Student: One aspartate on a target helix meets both a leucine and an arginine's opposite charge on the binder. The target is a helix-turn-helix transcriptional regulator from Bifidobacterium adolescentis: MQIIGYMTSHRKQHLEATDVAREFGYGREHFCRLFRKATGKTFKEFLTDLRLDDACRKLSGSSVSIASIARECGFPDTRALQTAVQRKYGIRAQEYRERYENRN

The binder is a nanobody, numbered sequentially, and starts as: QVQLQESGGGLVQAGGSLRLSCAASAALSDLFIVGWYRQAPGKERAAAAAALRRGSTFAADSVKGRFTISRDNAKNTVYLQMNSLKPEDTAVYYCAANNEDSPYTPYWGQGTQVTVSS

Predicted complex (target, then binder):
Amino acid sequence: MQIIGYMTSHRKQHLEATDVAREFGYGREHFCRLFRKATGKTFKEFLTDLRLDDACRKLSGSSVSIASIARECGFPDTRALQTAVQRKYGIRAQEYRERYENRN
Amino acid sequence: QVQLQESGGGLVQAGGSLRLSCAASAALSDLFIVGWYRQAPGKERAAAAAALRRGSTFAADSVKGRFTISRDNAKNTVYLQMNSLKPEDTAVYYCAANNEDSPYTPYWGQGTQVTVSS
Repeated sequence: MQIIGYMTSHRKQHLEATDVAREFGYGREHFCRLFRKATGKTFKEFLTDLRLDDACRKLSGSSVSIASIARECGFPDTRALQTAVQRKYGIRAQEYRERYENRN
Repeated sequence: QVQLQESGGGLVQAGGSLRLSCAASAALSDLFIVGWYRQAPGKERAAAAAALRRGSTFAADSVKGRFTISRDNAKNTVYLQMNSLKPEDTAVYYCAANNEDSPYTPYWGQGTQVTVSS
């Protein structure tokens, strides 16, 4: 419960499953199993979805460069953002922006 | 302060369905994540399902495929459709939400009882 709040508040920073597990007093393997059972997703998948939600809002609602959006939203680089957009929407970030401009 | 009010709980036979509603006092677009948690007797409160502002959803393995979360932004209301209910789903169901300004402290509803009889 508070773990999801913690991830939400720290989604734009470097964040590893090990760090979150330690914060809440869990061993890493136990944390990962519990997290997957509770959310239906791995830690990394969940974190990527949180970051992508922010990124897509910036893509559709601003002219900020894609590289800057990746940094601001916590992606390690622009390629990671592009991979996440492509995986979820089947298009690249620039095309997402063009299709969904002025949507929030 | 965001106020959340749950409704739609009740008694249902195993295999049946219920739809829970959660009315929010603030625009849903201001809430980063909204979800449903449940607490069975003698257990700690656990996540059941959640939705991000832009539509990504999450569900616990125990309810995956049976529970569907959705939002109606015009009504500031989040729904939990619960199908194929099992006695193990018996719990108090709570609506919870976080905004970016209060990330550690979710806003909680009062809870609604769901009881599934065998």

How does it sit?

Tutor: That aspartate is the target's Asp53, and it faces the nanobody's CDR2 loop. CDR1 and CDR3 lie against the target's N-terminal region. Every structure and binding outcome here is computed, not measured. Each round is compared with the reference, the best design so far.

Student: What does p.Thr57Gln/p.Ala59Thr do in CDR2?

Tutor: Predicted affinity decreases, and no reliable pose emerges. In the reference, Thr57 grazes the target's Lys41, while Ala59 makes backbone hydrogen bonds with target Thr39 and Gly40. Either substitution could be responsible.

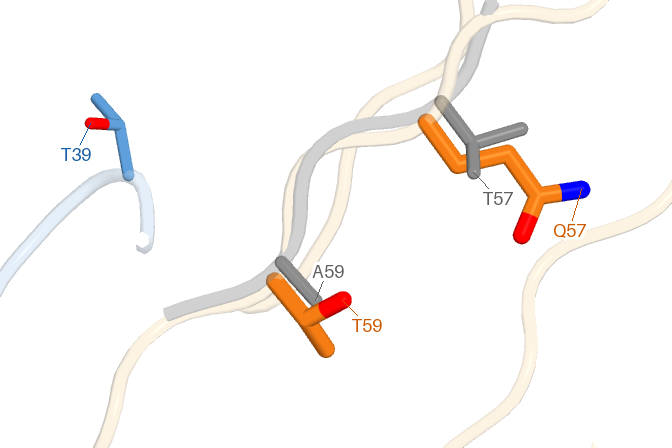
Substitutions p.Thr57Gln/p.Ala59Thr near target Thr39, with old side chains gray, new ones orange and target residues blue. Each close-up shows one of several predicted models, with close polar atoms joined by dashes; the text follows the consensus of the predictions, so the two can differ.

Student: And p.Tyr104Glu, in CDR3?

Tutor: Predicted affinity increases, making this the reference. Tyrosine lies against the target's Tyr6, Ser9 and His10, hydrogen-bonding to the histidine. Glutamate touches target Gly5 and Ser9 and hydrogen-bonds to the serine. An acid may suit this stretch, which leads into the target's basic Arg11 and Lys12.

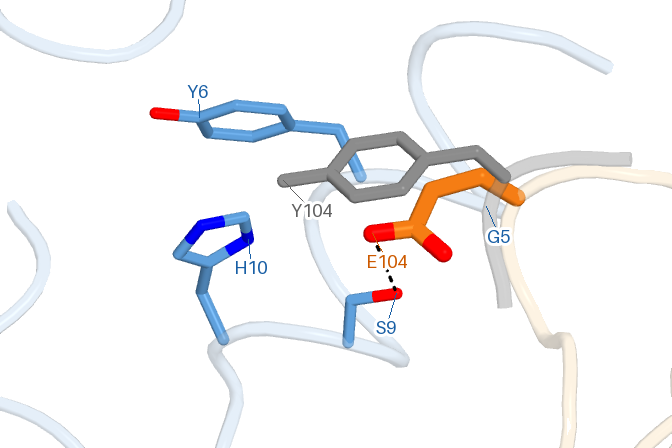
Substitution p.Tyr104Glu beside target Gly5, Tyr6, Ser9 and His10.

Student: What about p.Phe32Ile in CDR1?

Tutor: It brings a large increase in predicted affinity and is carried forward. Isoleucine keeps the ring's contacts with target Thr8 and Arg11 but not Leu50, and binder Glu104 loses its hydrogen bond. Lost contacts hardly explain a gain; perhaps the smaller, branched side chain fits more comfortably.

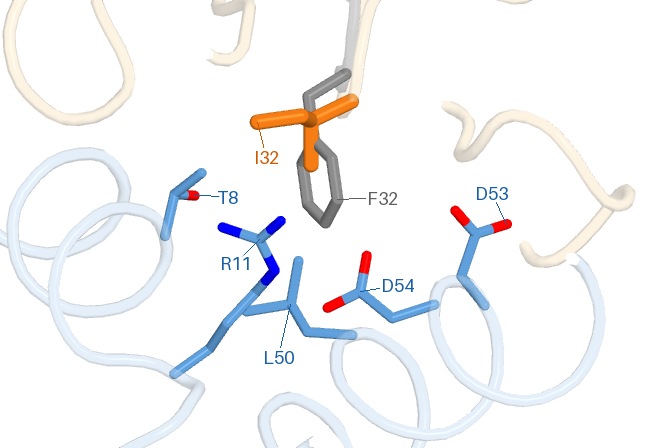
Substitution p.Phe32Ile near target Thr8, Arg11 and Leu50.

Student: How does p.Ile32Val/p.Thr57Val compare?

Tutor: Predicted affinity decreases. Valine at 32 reaches the target's Thr8 but no longer Arg11, while valine at 57 brushes target Lys41 just as threonine does. The shorter reach is a plausible cause, though the substitutions aren't separated.

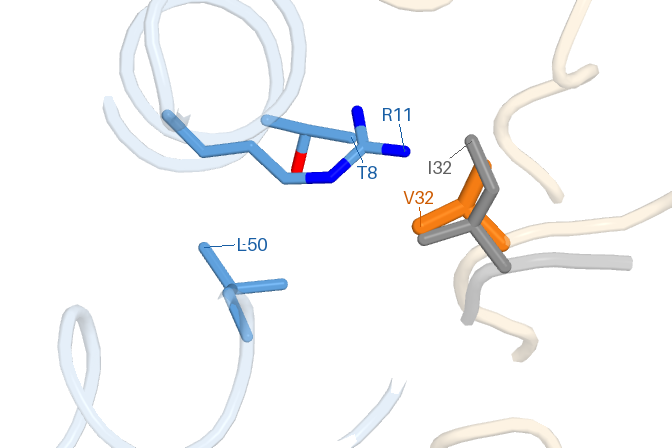
Substitution p.Ile32Val near target Thr8, Arg11 and Leu50.

Student: What happens with p.Ile33Gly, next door?

Tutor: Predicted affinity decreases sharply, and the binder cannot be placed with confidence. Ile33 only skims the target's Ile4, Thr8 and Phe46, so its bulk may matter by supporting the loop, which glycine would loosen.

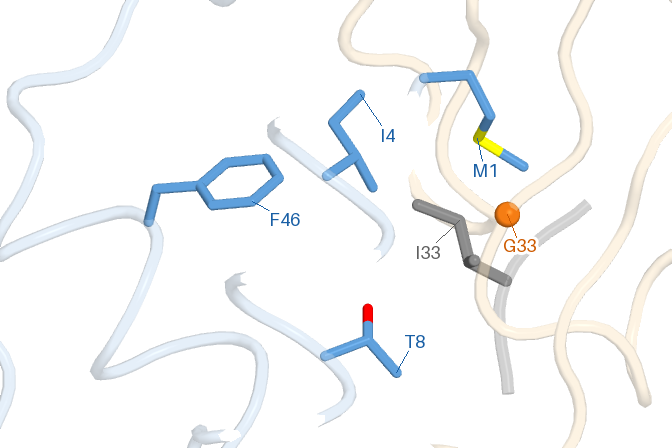
Substitution p.Ile33Gly near target Ile4, Thr8 and Phe46.

Student: And p.Gly55Tyr in CDR2?

Tutor: There is a decrease in predicted affinity. Glycine lightly touches the target's Lys88, whereas tyrosine finds no lasting partner. The loop may need a backbone shape that comes easily to glycine.

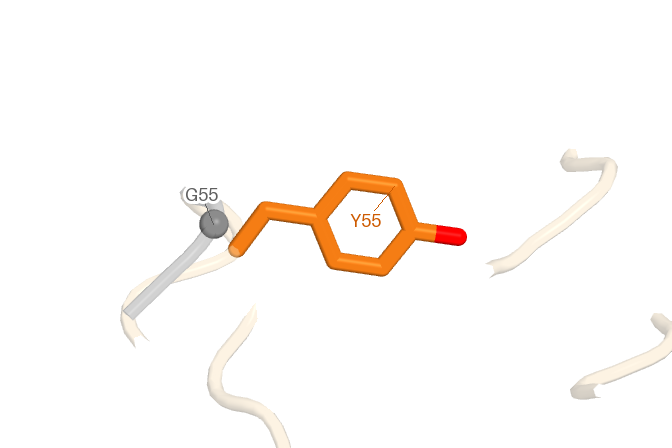
Substitution p.Gly55Tyr, with no target residue close enough to draw.

Student: What comes of p.Ile32Val/p.Leu52Glu?

Tutor: Predicted affinity decreases greatly, leaving no dependable pose. The binder's Leu52 normally rests on target Asp49, Leu50 and Asp53. Glutamate would put a negative charge between two acids, which probably hurts, but the valine may contribute too.

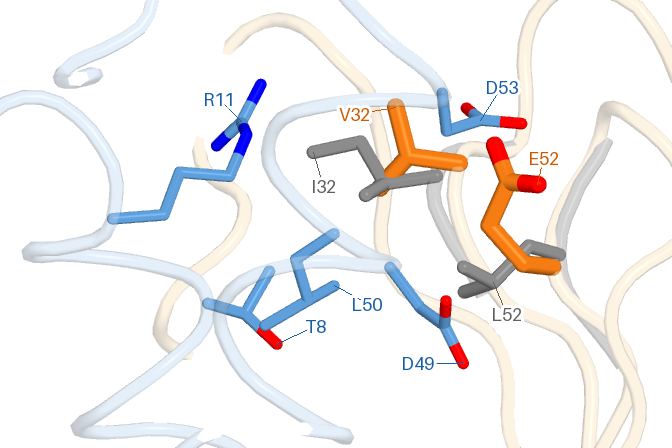
Substitutions p.Ile32Val/p.Leu52Glu laid onto the reference pose, near target Thr8, Arg11, Asp49, Leu50 and Asp53.

Student: What about p.Asn98Ser in CDR3?

Tutor: Predicted affinity is essentially unchanged, so the reference stays. Asparagine grazes the target's Gly5 and Thr8, serine only Thr8, and binder Trp108 picks up target Met1. Either small polar residue seems adequate.

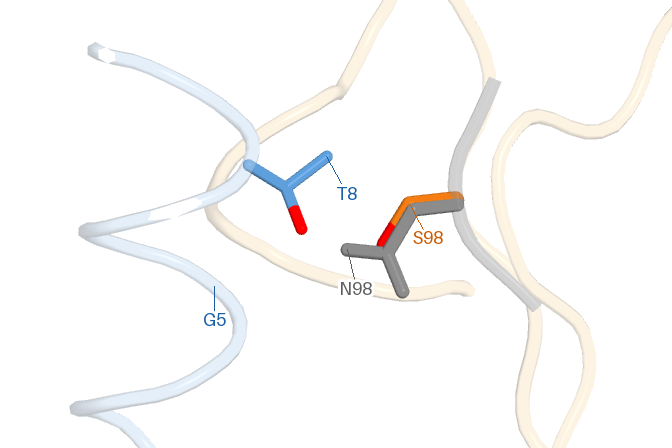
Substitution p.Asn98Ser beside target Gly5 and Thr8.

Student: And p.Arg54Asn in CDR2?

Tutor: Predicted affinity holds about level, and the arginine stays. It lies along target Asp53, Cys56 and Arg57 and hydrogen-bonds to the backbone of the target's tail. Asparagine keeps the main-chain bond to Asp53, but turns toward target Lys88 and bonds to the backbone of Asp49. Those gains may offset the losses, which include binder Leu52 leaving Asp53.

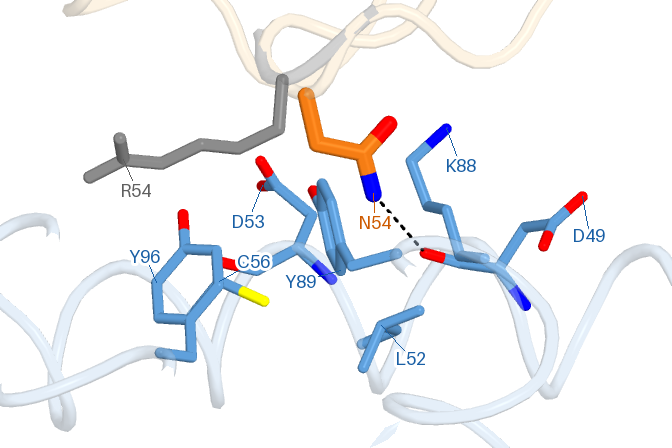
Substitution p.Arg54Asn near target Asp49, Asp53, Cys56 and Lys88.

Student: How does p.Asn98Gly fare?

Tutor: Predicted affinity decreases steeply. The light contacts with target Gly5 and Thr8 disappear, although binder Glu104 gains a backbone bond to target Ser9. Since serine is tolerated here, I suspect that glycine makes CDR3 too flexible.

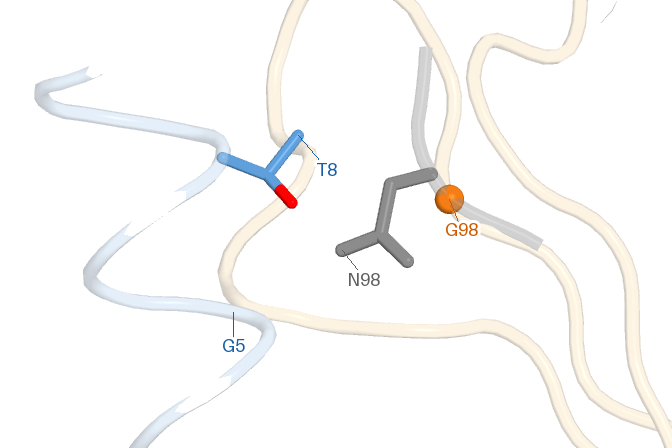
Substitution p.Asn98Gly beside target Gly5 and Thr8.

Student: What about p.Leu52Ala/p.Arg54Asn?

Tutor: The decrease in predicted affinity is large. Alanine loses the leucine's hold on target Asp49, Leu50 and Asp53, while asparagine again sits by target Asp53 and Lys88. Because p.Arg54Asn alone is neutral, the missing leucine is the likely cause.

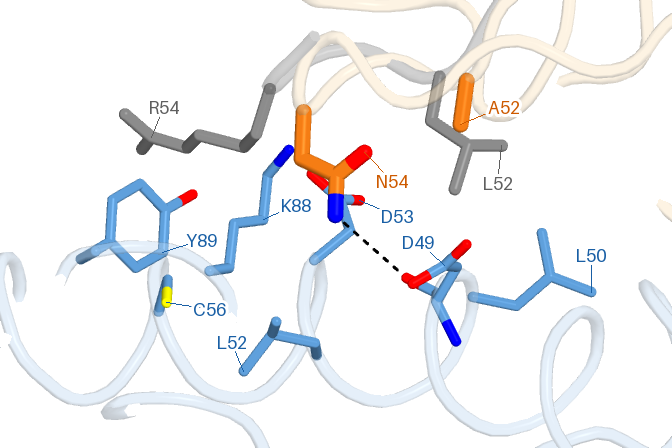
Substitutions p.Leu52Ala/p.Arg54Asn near target Asp49, Leu50, Asp53 and Lys88.

Student: And p.Ser56Asp, also in CDR2?

Tutor: Predicted affinity barely moves, so it isn't kept. Serine touches the target's Asp49 and hydrogen-bonds to its Lys88. Aspartate forms a salt bridge with that lysine but brings negative charge close to Asp49, and the effects may cancel.

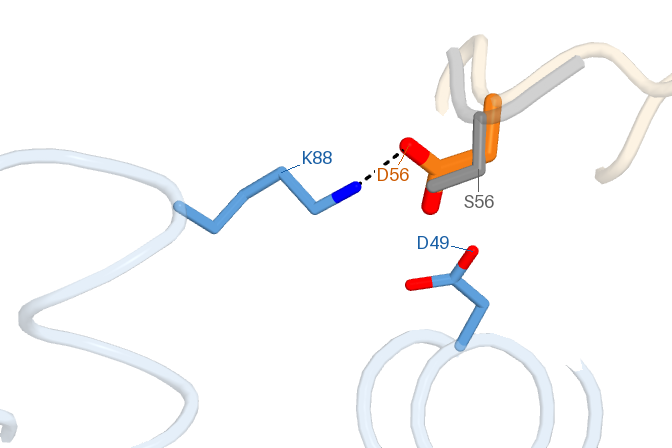
Substitution p.Ser56Asp near target Asp49 and Lys88.

Student: What does p.Ile32Phe/p.Phe58Tyr do?

Tutor: Predicted affinity decreases heavily, with no trustworthy pose. Phenylalanine at 32 is already known to be less favored. In CDR2, Phe58 nestles against the target's Lys41, Phe46 and Asp49, where an added hydroxyl might not fit, but its share of the loss is unclear.

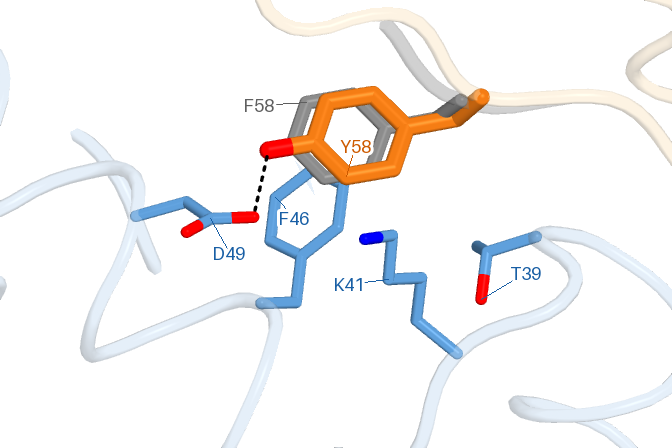
Substitution p.Phe58Tyr near target Thr39, Lys41, Phe46 and Asp49.

Student: And p.Leu52Tyr?

Tutor: Again predicted affinity decreases sharply, and the pose becomes uncertain. The space against target Asp49, Leu50 and Asp53 appears to suit leucine's size, with tyrosine probably too bulky and alanine too short.

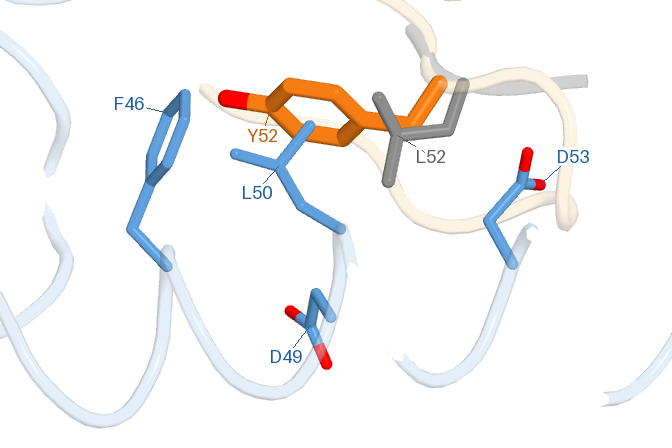
Substitution p.Leu52Tyr laid onto the reference pose, near target Phe46, Asp49, Leu50 and Asp53.

Student: What about p.Arg54Phe/p.Ala59Ile?

Tutor: Predicted affinity increases, and both enter the reference. Phenylalanine covers target Asp53, Cys56 and Arg57 as arginine does, perhaps benefiting from having no positive charge beside Arg57. It gives up the bonds to the target's tail, while its backbone bonds to Asp53 and now target Tyr89. Ile59 preserves the backbone pairing with target Thr39 and Gly40, and binder Phe58 gains contact with Thr39. Neither substitution can be credited alone.

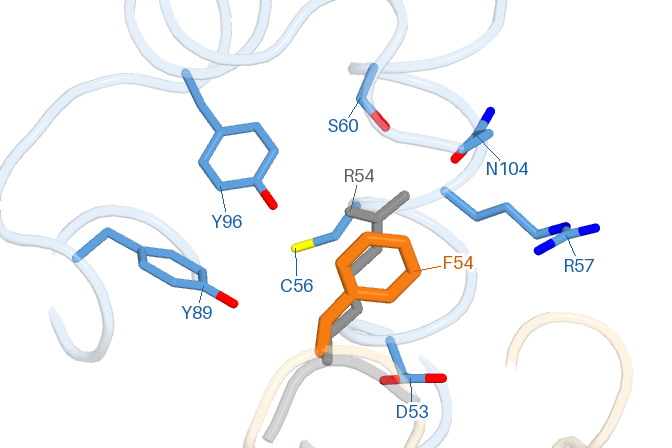
Substitution p.Arg54Phe near target Asp53, Cys56, Arg57 and Tyr89.

Student: How does p.Ile32Val/p.Asn98Leu turn out?

Tutor: Predicted affinity shows a large decrease. Leucine reaches the target's Met1 and Ile4, but valine loses target Arg11, and binder Asp30 loses its salt bridge to target Arg57. The new hydrophobic contacts may come at the cost of shifting the binder, though the blame cannot be divided.

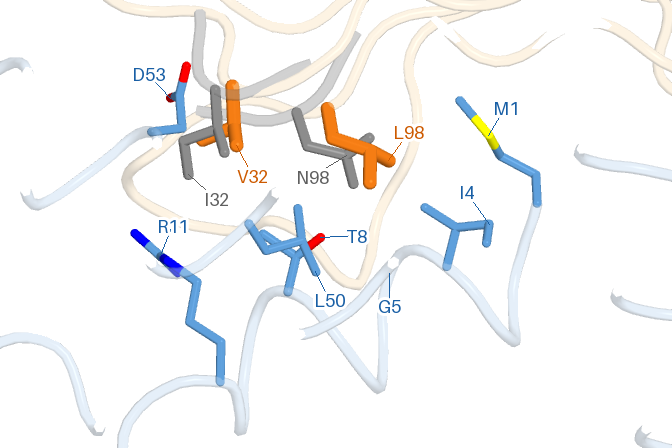
Substitutions p.Ile32Val/p.Asn98Leu near target Met1, Ile4, Thr8 and Arg11.

Student: And p.Glu104Lys?

Tutor: Predicted affinity decreases. Lysine touches the target's Gly5, Tyr6 and Ser9, just as glutamate does in the reference, so packing doesn't explain it. Positive charge may be less welcome along this basic stretch.

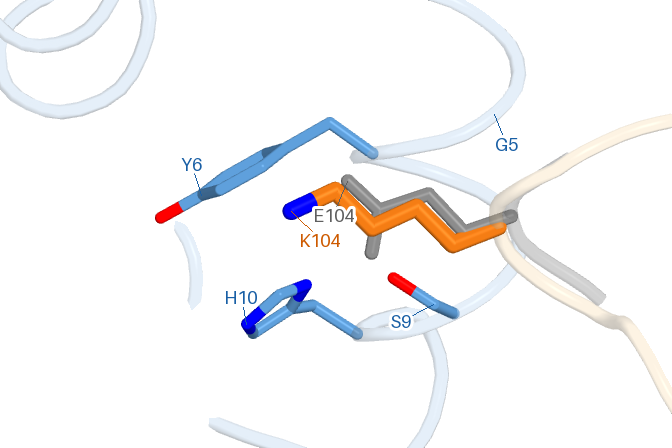
Substitution p.Glu104Lys beside target Gly5, Tyr6, Ser9 and His10.

Student: Which design comes out best overall?

Tutor: The one carrying p.Phe32Ile/p.Arg54Phe/p.Ala59Ile/p.Tyr104Glu, with a confidently modelled interface and predicted affinity far above the start: QVQLQESGGGLVQAGGSLRLSCAASAALSDLIIVGWYRQAPGKERAAAAAALRFGSTFIADSVKGRFTISRDNAKNTVYLQMNSLKPEDTAVYYCAANNEDSPETPYWGQGTQVTVSS

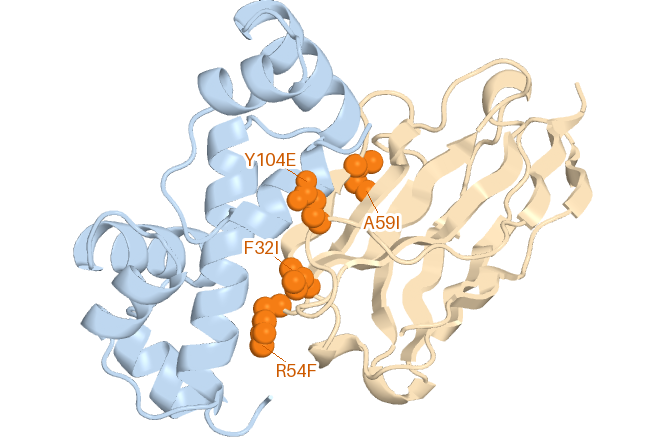
The final complex, with the target pale blue, the binder pale orange and side chains that differ from the start as orange spheres.

Student: So what does this target want from a binder?

Tutor: The predictions favor a closely fitted CDR2. Leucine at binder position 52 rests on target Asp49, Leu50 and Asp53, and phenylalanine at 58 lies against target Phe46. Phenylalanine at 54, over target Cys56 and Arg57, is favored together with isoleucine at 59, whose backbone pairs with the target's.

Around the target's Thr8, they favor isoleucine at binder positions 32 and 33 and a small polar residue at 98, with glutamate at 104 beside target Ser9. Salt bridges also remain, though their worth is untested: binder Arg53 with target Asp53 and Asp54, binder Asp30 with target Arg57, and binder Glu100 with target Arg11.

They disfavor aromatic rings at binder positions 32, 52 and 55, glycine at 33 or 98, and lysine at 104. Shrinking Leu52 or making it acidic also looks costly, as does valine at 32, although those appear only alongside other substitutions.